How can a binder grip a surface where exposed aromatic rings sit beside acidic side chains? The rings favor nonpolar company, while the carboxylates are costly to bury without polar partners. That is the problem posed by this site on a DUF1871 domain-containing protein from Bacillaceae.

Target sequence: MNSQEINLECVRLLNEWDPFSIGEGNYDTEIADILQAIHDVDLEDDLAASIQAIFEFSFEEKLPLEDCTAISHKLLSLKRNSSCSF

Starting nanobody (VHH): QVQLVESGGGLVQPGGSLRLSCAASGFTVRNANMYWVRQAPGKGPEWLSHMGRAGSRTKYTDSVKGRFTISRDNAKNTLYLQMNSLKPDDTAVYYCVAHRSPFDEREYWGQGTQVTVSS

Structure prediction before any mutation:
Amino acid sequence: MNSQEINLECVRLLNEWDPFSIGEGNYDTEIADILQAIHDVDLEDDLAASIQAIFEFSFEEKLPLEDCTAISHKLLSLKRNSSCSF
Amino acid sequence: QVQLVESGGGLVQPGGSLRLSCAASGFTVRNANMYWVRQAPGKGPEWLSHMGRAGSRTKYTDSVKGRFTISRDNAKNTLYLQMNSLKPDDTAVYYCVAHRSPFDEREYWGQGTQVTVSS
């Protein structure tokens, strides 16, 4: 997958995740921050902490770290699929 | 650089209205948590109002609820505070404050604008 395809899959995954059950399309700001964080970190625990901070900043509620870890694992798996092109 | 510049303060009679503006540069107000804070002479800062990222959540302290309205114009990158039914107790310097992103722990403060409510 190229970088654009990876970003699109990440967007789909994060919208489907919908951790506050408010519906797809309501996380554009948070998704943009997460896409930047994916480029900045390689470790699952670091990305999970970033996702938790991003959602707390927007929603003033801390997601369980284990939920953030689970989604981070999926996102980093998509990033690994792009490494051969870039 | 991040800057916040307040304007619209002045002298107003009790019962009057003012609209404060806060022009932001160096970040997008839509993506930030934005606040209005006031400080009266000899008192500590009072955090009056909060507008969350994307404008979906607004909060007010009890002393201004129903009289003050926080709003923003994303096209102008500007935050507003509409102040109605002003009282002498509202006399203070009013500050715009921002947390611009989840990855920047700094609070950014404007220089403030004076509001004086007096006969």

All structures and binding effects here are predicted by computation rather than measured. Numbering runs sequentially along each chain, without an antibody scheme. Residues are the binder's unless marked as the target's, and the mutations lie in its binding loops, CDR1 to CDR3.

## Variant 1: CDR1 and CDR2

Q: What does N33Y/K59H do to the starting design?

A: It is predicted to impair binding. Asn33 hydrogen-bonds to the backbone of target Phe57, and Lys59 forms a salt bridge with target Glu60. The variant cannot be placed reliably, but bulky tyrosine and mostly neutral histidine may be poor substitutes.

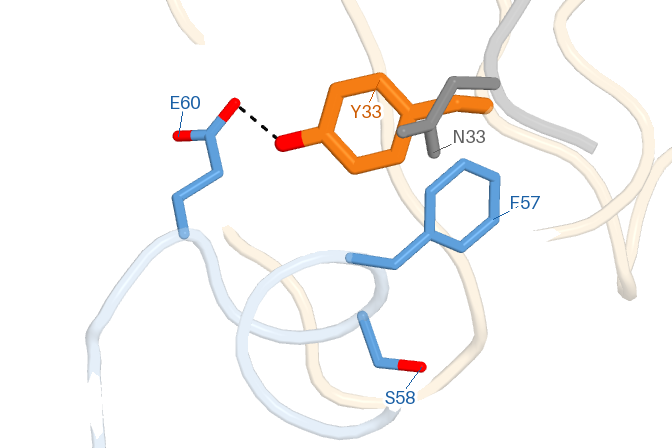
N33Y, with the old side chain gray, the new one orange, and target Phe57, Ser58 and Glu60 blue. Throughout, dashed lines are the polar contacts of just the one model drawn; the text follows the consensus of the predictions, so the two can differ.

## Variant 2: CDR2

Q: How does R53I/R57N fare?

A: It is inferior by the score. Arg53 pairs with target Asp33 and hydrogen-bonds to target Ser58, while Arg57 rests against target Phe59. The new arrangement is uncertain, though removing two positive charges probably suits this acidic surface poorly.

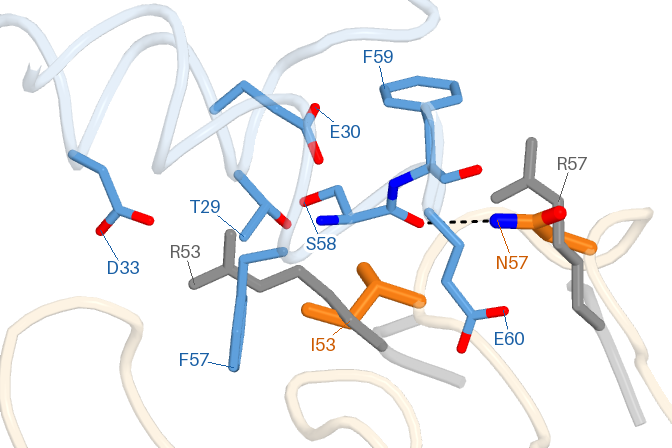
R53I/R57N with target Asp33, Ser58 and Phe59.

## Variant 3: CDR2 and CDR3

Q: What about R53I/S101G?

A: The pair is predicted to be damaging, and no clear binding mode emerges. Isoleucine cannot reproduce the polar contacts of Arg53. Ser101 only grazes target Phe57, but glycine could loosen its loop.

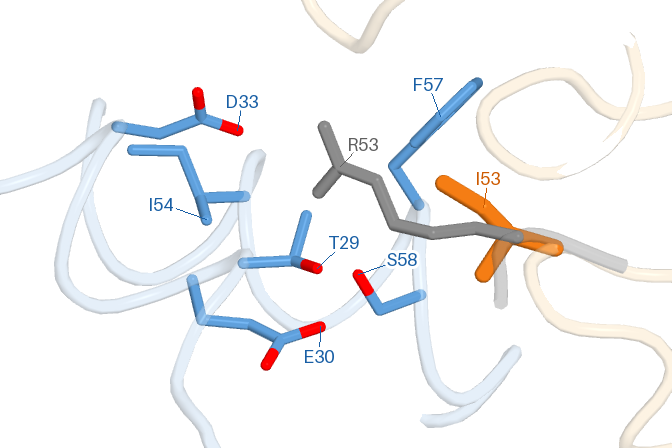
R53I with target Thr29, Asp33 and Ser58.

## Variant 4: CDR2 and CDR3

Q: What follows from R53Y/P102L?

A: Binding is predicted to be impaired. Tyrosine lacks the charge of Arg53, and leucine lacks the rigid ring that Pro102 sets against target Ile54 and Phe57. Either could matter, and the new contacts remain unresolved.

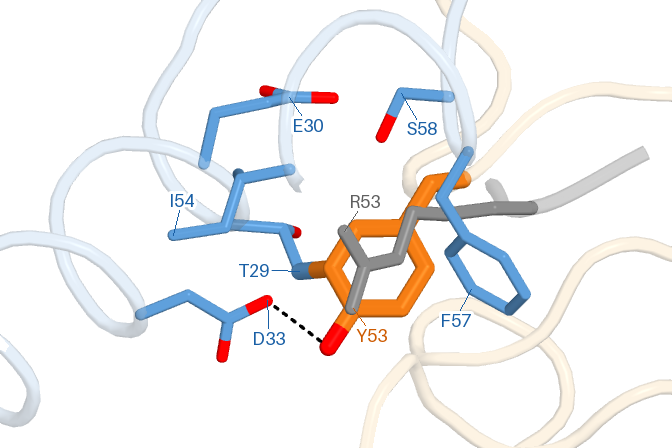
R53Y with target Asp33, Phe57 and Ser58.

## Variant 5: CDR2 and CDR3

Q: How does H50V/P102L compare?

A: By the score it is inferior, with an uncertain fit. Valine cannot make the hydrogen bond from His50 to target Glu60, and replacing proline may reshape CDR3.

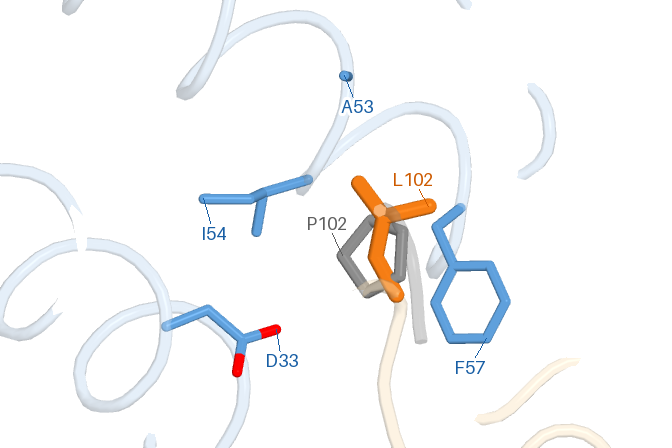
P102L with target Ala53, Ile54 and Phe57.

## Variant 6: CDR3

Q: What is the effect of R100S/F103Y?

A: It is predicted to be damaging. Arg100 merely brushes target Phe57, whereas Phe103 lies against target Ser50 and Ile54. Without a dependable structure, a buried hydroxyl and lost positive charge are only possible explanations.

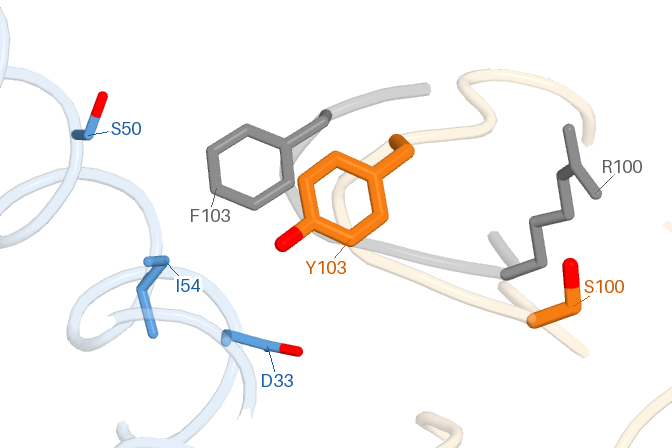
R100S/F103Y with target Asp33, Ser50 and Ile54.

## Variant 7: CDR1 and CDR3

Q: Where does N33S/F103W rank?

A: It is inferior by the score, so the starting design remains the current lead. The variant's placement is unclear. Serine may not reach the backbone of target Phe57 as Asn33 does, and tryptophan may crowd target Ile54.

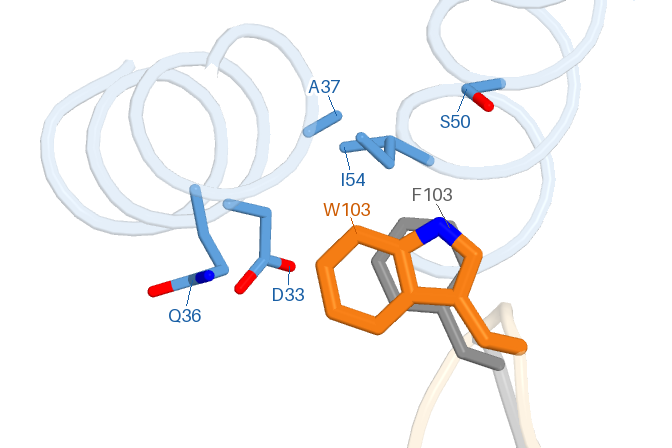
F103W with target Gln36, Ser50 and Ile54.

## Variant 8: CDR2 and CDR3

Q: What does G52R/R106Y do?

A: It is predicted to improve binding greatly and becomes the current lead. Gly52 has no lasting contact, but Arg52 hydrogen-bonds to the backbone of target Phe57, lies along target Ser58 and forms a salt bridge with target Glu60. Arg53 and Arg57 gain salt bridges to target Glu30 and Glu61, respectively. Position 106 makes no steady contact before or after, so Arg52 offers the visible explanation, although its effect is not isolated.

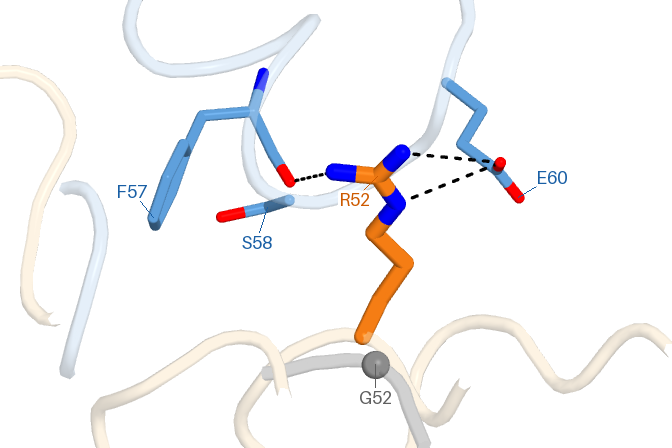
G52R with target Phe57, Ser58 and Glu60.

## Variant 9: CDR2

Q: How does the current lead respond to H50Y/R53S?

A: The change is predicted to be severely damaging and leaves the docking uncertain. Serine cannot replace the salt bridges from Arg53 to target Glu30 and Asp33, and tyrosine may fit poorly where His50 meets target Glu60.

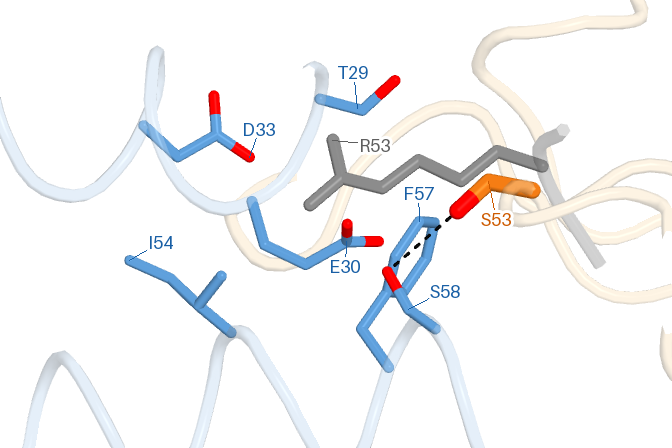
R53S with target Glu30, Asp33 and Ser58.

## Variant 10: CDR1 and CDR3

Q: What happens with N33D/R100M?

A: It is far inferior by the score, and its contacts cannot be assigned. Aspartate lacks the amide donor that Asn33 may offer the backbone of target Phe57. Both mutations also make the binder less positive, plausibly a drawback here.

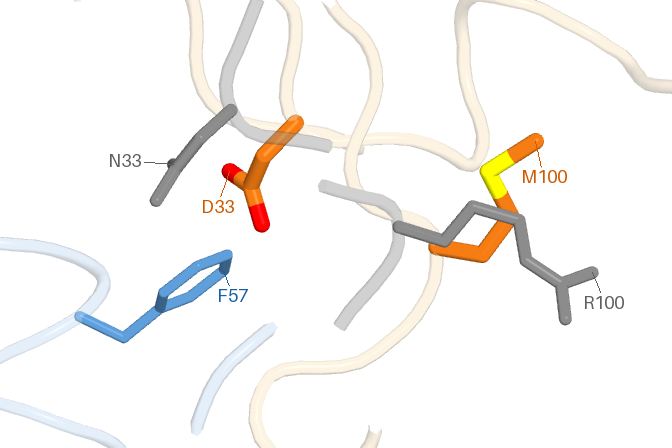
N33D/R100M with target Phe57.

## Variant 11: CDR3

Q: How does S101W/P102I fare?

A: It is predicted to impair binding sharply. Ser101 is peripheral, but Pro102 now touches target Asp33, Ile54 and Phe57. Added bulk and lost rigidity may distort the loop, though no reliable model shows how.

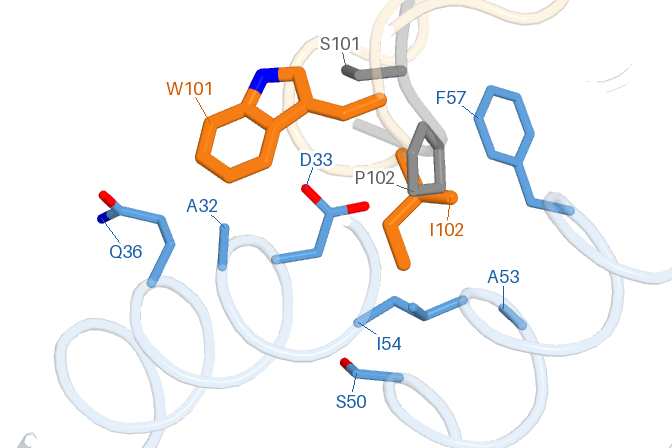
S101W/P102I with target Asp33, Ile54 and Phe57.

## Variant 12: CDR2 and CDR3

Q: What comes of R52G/H99D?

A: It is predicted to be highly damaging, with no settled orientation. Restoring glycine removes the side chain linking target Phe57 and Glu60, while aspartate introduces negative charge where His99 meets target Phe57. Both could contribute.

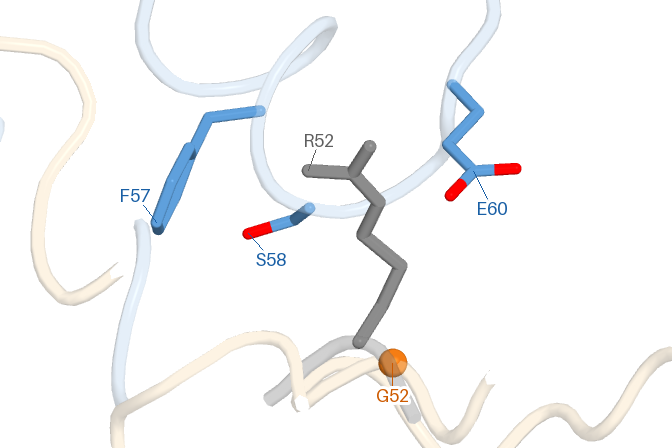
R52G with target Phe57, Ser58 and Glu60.

## Variant 13: CDR1 and CDR3

Q: Where does N33L/F103Y stand?

A: By the score it is far inferior, and its geometry is doubtful. Leucine resembles Asn33 in size but cannot hydrogen-bond through its side chain. Tyrosine adds a possibly awkward hydroxyl where Phe103 now meets target Asp33 and Ile54.

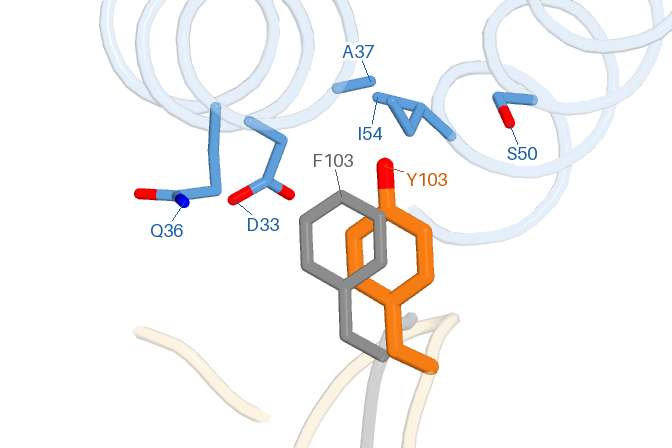
F103Y with target Asp33, Ser50 and Ile54.

## Variant 14: CDR2

Q: What is the effect of A54S/S56K?

A: It is predicted to be advantageous, and both mutations carry forward. Neither old residue engages the target steadily. Ser54 now hydrogen-bonds to the backbone of target Ser58, and both new residues touch target Phe59. A small hydroxyl suits an accessible backbone, and lysine's hydrocarbon stem can lie along a ring, so either may help.

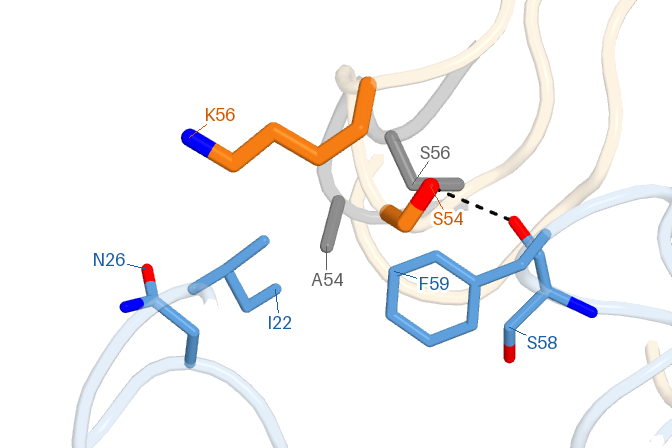
A54S/S56K with target Ile22, Asn26, Ser58 and Phe59.

## Variant 15: CDR3

Q: How does H99F/E105D compare?

A: Superior by the score, it becomes the current lead. Phe99 meets target Phe57 as histidine does, perhaps as a better nonpolar match. Position 105 has no steady contact either way, while Phe103 trades target Asp33 for target Ser50. The two mutations' effects cannot be separated.

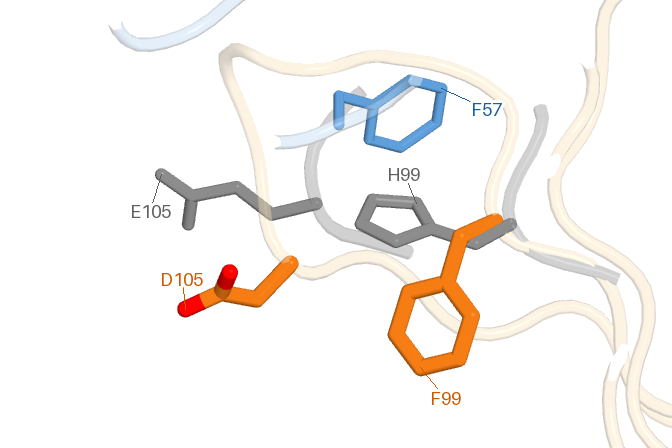
H99F/E105D with target Phe57.

## Variant 16: CDR1 and CDR2

Q: What does N33H/S54A do?

A: Binding is predicted to be greatly impaired. His33 still touches target Phe57 but loses the backbone hydrogen bond. Ala54 loses the bond to target Ser58 and only skims target Thr29. Arg53 also gives up polar links to target Thr29, Glu30 and Ser58. New salt bridges, from Arg30 to target Asp28 and Lys56 to target Glu30, apparently cannot compensate.

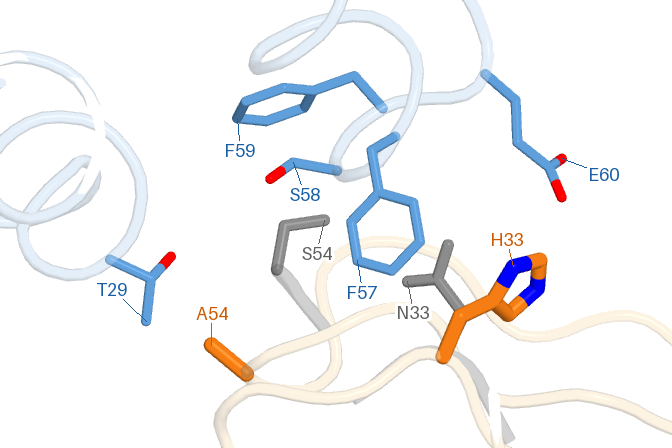
N33H/S54A with target Thr29, Phe57 and Ser58.

## Variant 17: CDR2 and CDR3

Q: What about R57I/F99R?

A: It is predicted to be damaging. Ile57 stays against target Phe59 but lacks arginine's hydrogen bond to that backbone and its salt bridge with target Glu61. Arg99 keeps contact with target Phe57, while Arg53 loses its bond to target Thr29. Packing alone seems insufficient.

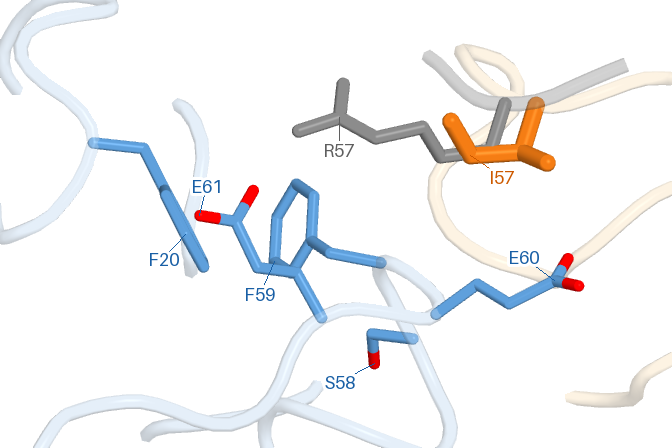
R57I with target Phe20, Phe59 and Glu61.

## Variant 18: CDR3

Q: Where does F99Y/S101Y rank?

A: It is inferior by the score. As before, position 99 rests on target Phe57 and position 101 hardly reaches it. Arg53 loses its hydrogen bond to target Thr29, but the local contacts do not explain the result.

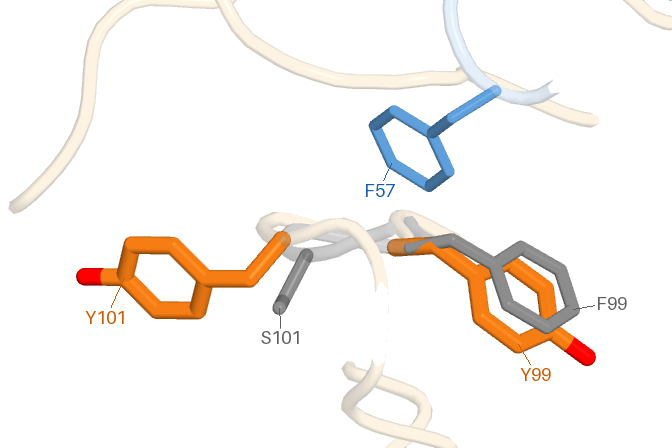
F99Y/S101Y with target Phe57.

## Variant 19: CDR3

Q: What follows from P102D/F103W?

A: It is predicted to impair binding severely and yields no trustworthy complex. Pro102 and Phe103 both cover target Ile54, where a carboxylate may be costly to bury and a larger ring hard to fit.

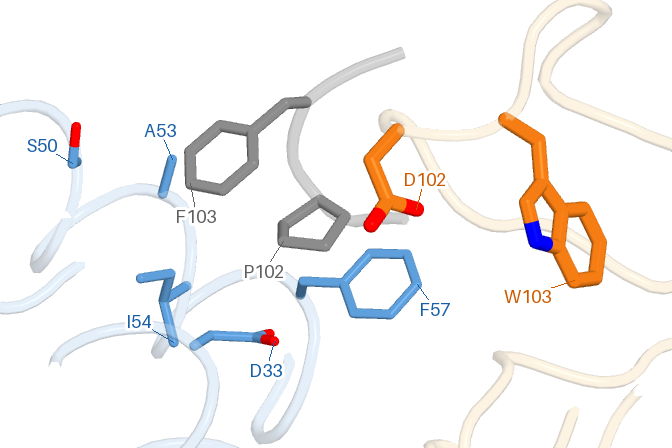
P102D/F103W laid onto the current lead's pose, with target Ser50, Ile54 and Phe57.

## What this target wants

The best design is variant 15, which carries G52R/A54S/S56K/H99F/E105D/R106Y. It is far superior to the start by the score, and its interface is predicted with moderate confidence.

Final sequence: QVQLVESGGGLVQPGGSLRLSCAASGFTVRNANMYWVRQAPGKGPEWLSHMRRSGKRTKYTDSVKGRFTISRDNAKNTLYLQMNSLKPDDTAVYYCVAFRSPFDDYEYWGQGTQVTVSS

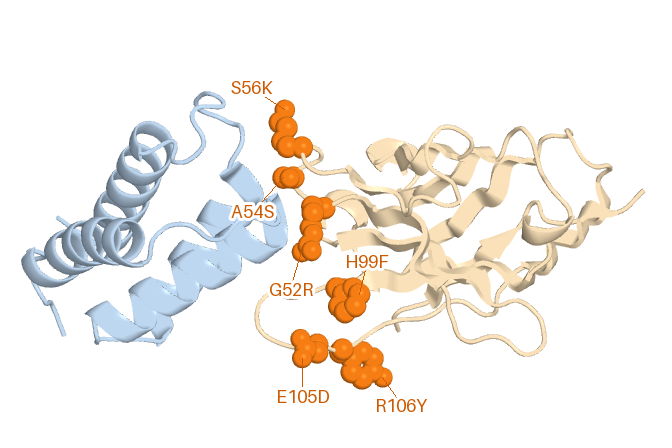
The final complex, with the target pale blue, the binder pale orange and side chains that differ from the start as orange spheres.

The predictions favor a positively charged CDR2 facing the target's acids: Arg52 and Lys59 for target Glu60, Arg53 for target Glu30 and Asp33, and Arg57 for target Glu61. His50 adds a hydrogen bond to target Glu60. They also favor hydrogen bonds to the target backbone from Phe57 to Phe59, supplied by the binder's Asn33, Arg52, Ser54 and Arg57.

In CDR3 they favor nonpolar rings, with Phe99, Pro102 and Phe103 covering target Ile54 and Phe57. They argue against removing the CDR2 arginines, placing aspartate near target Phe57, enlarging Phe103, or replacing Asn33, His50 or Pro102. Because every variant changes two residues, the overall pattern is better supported than any single position.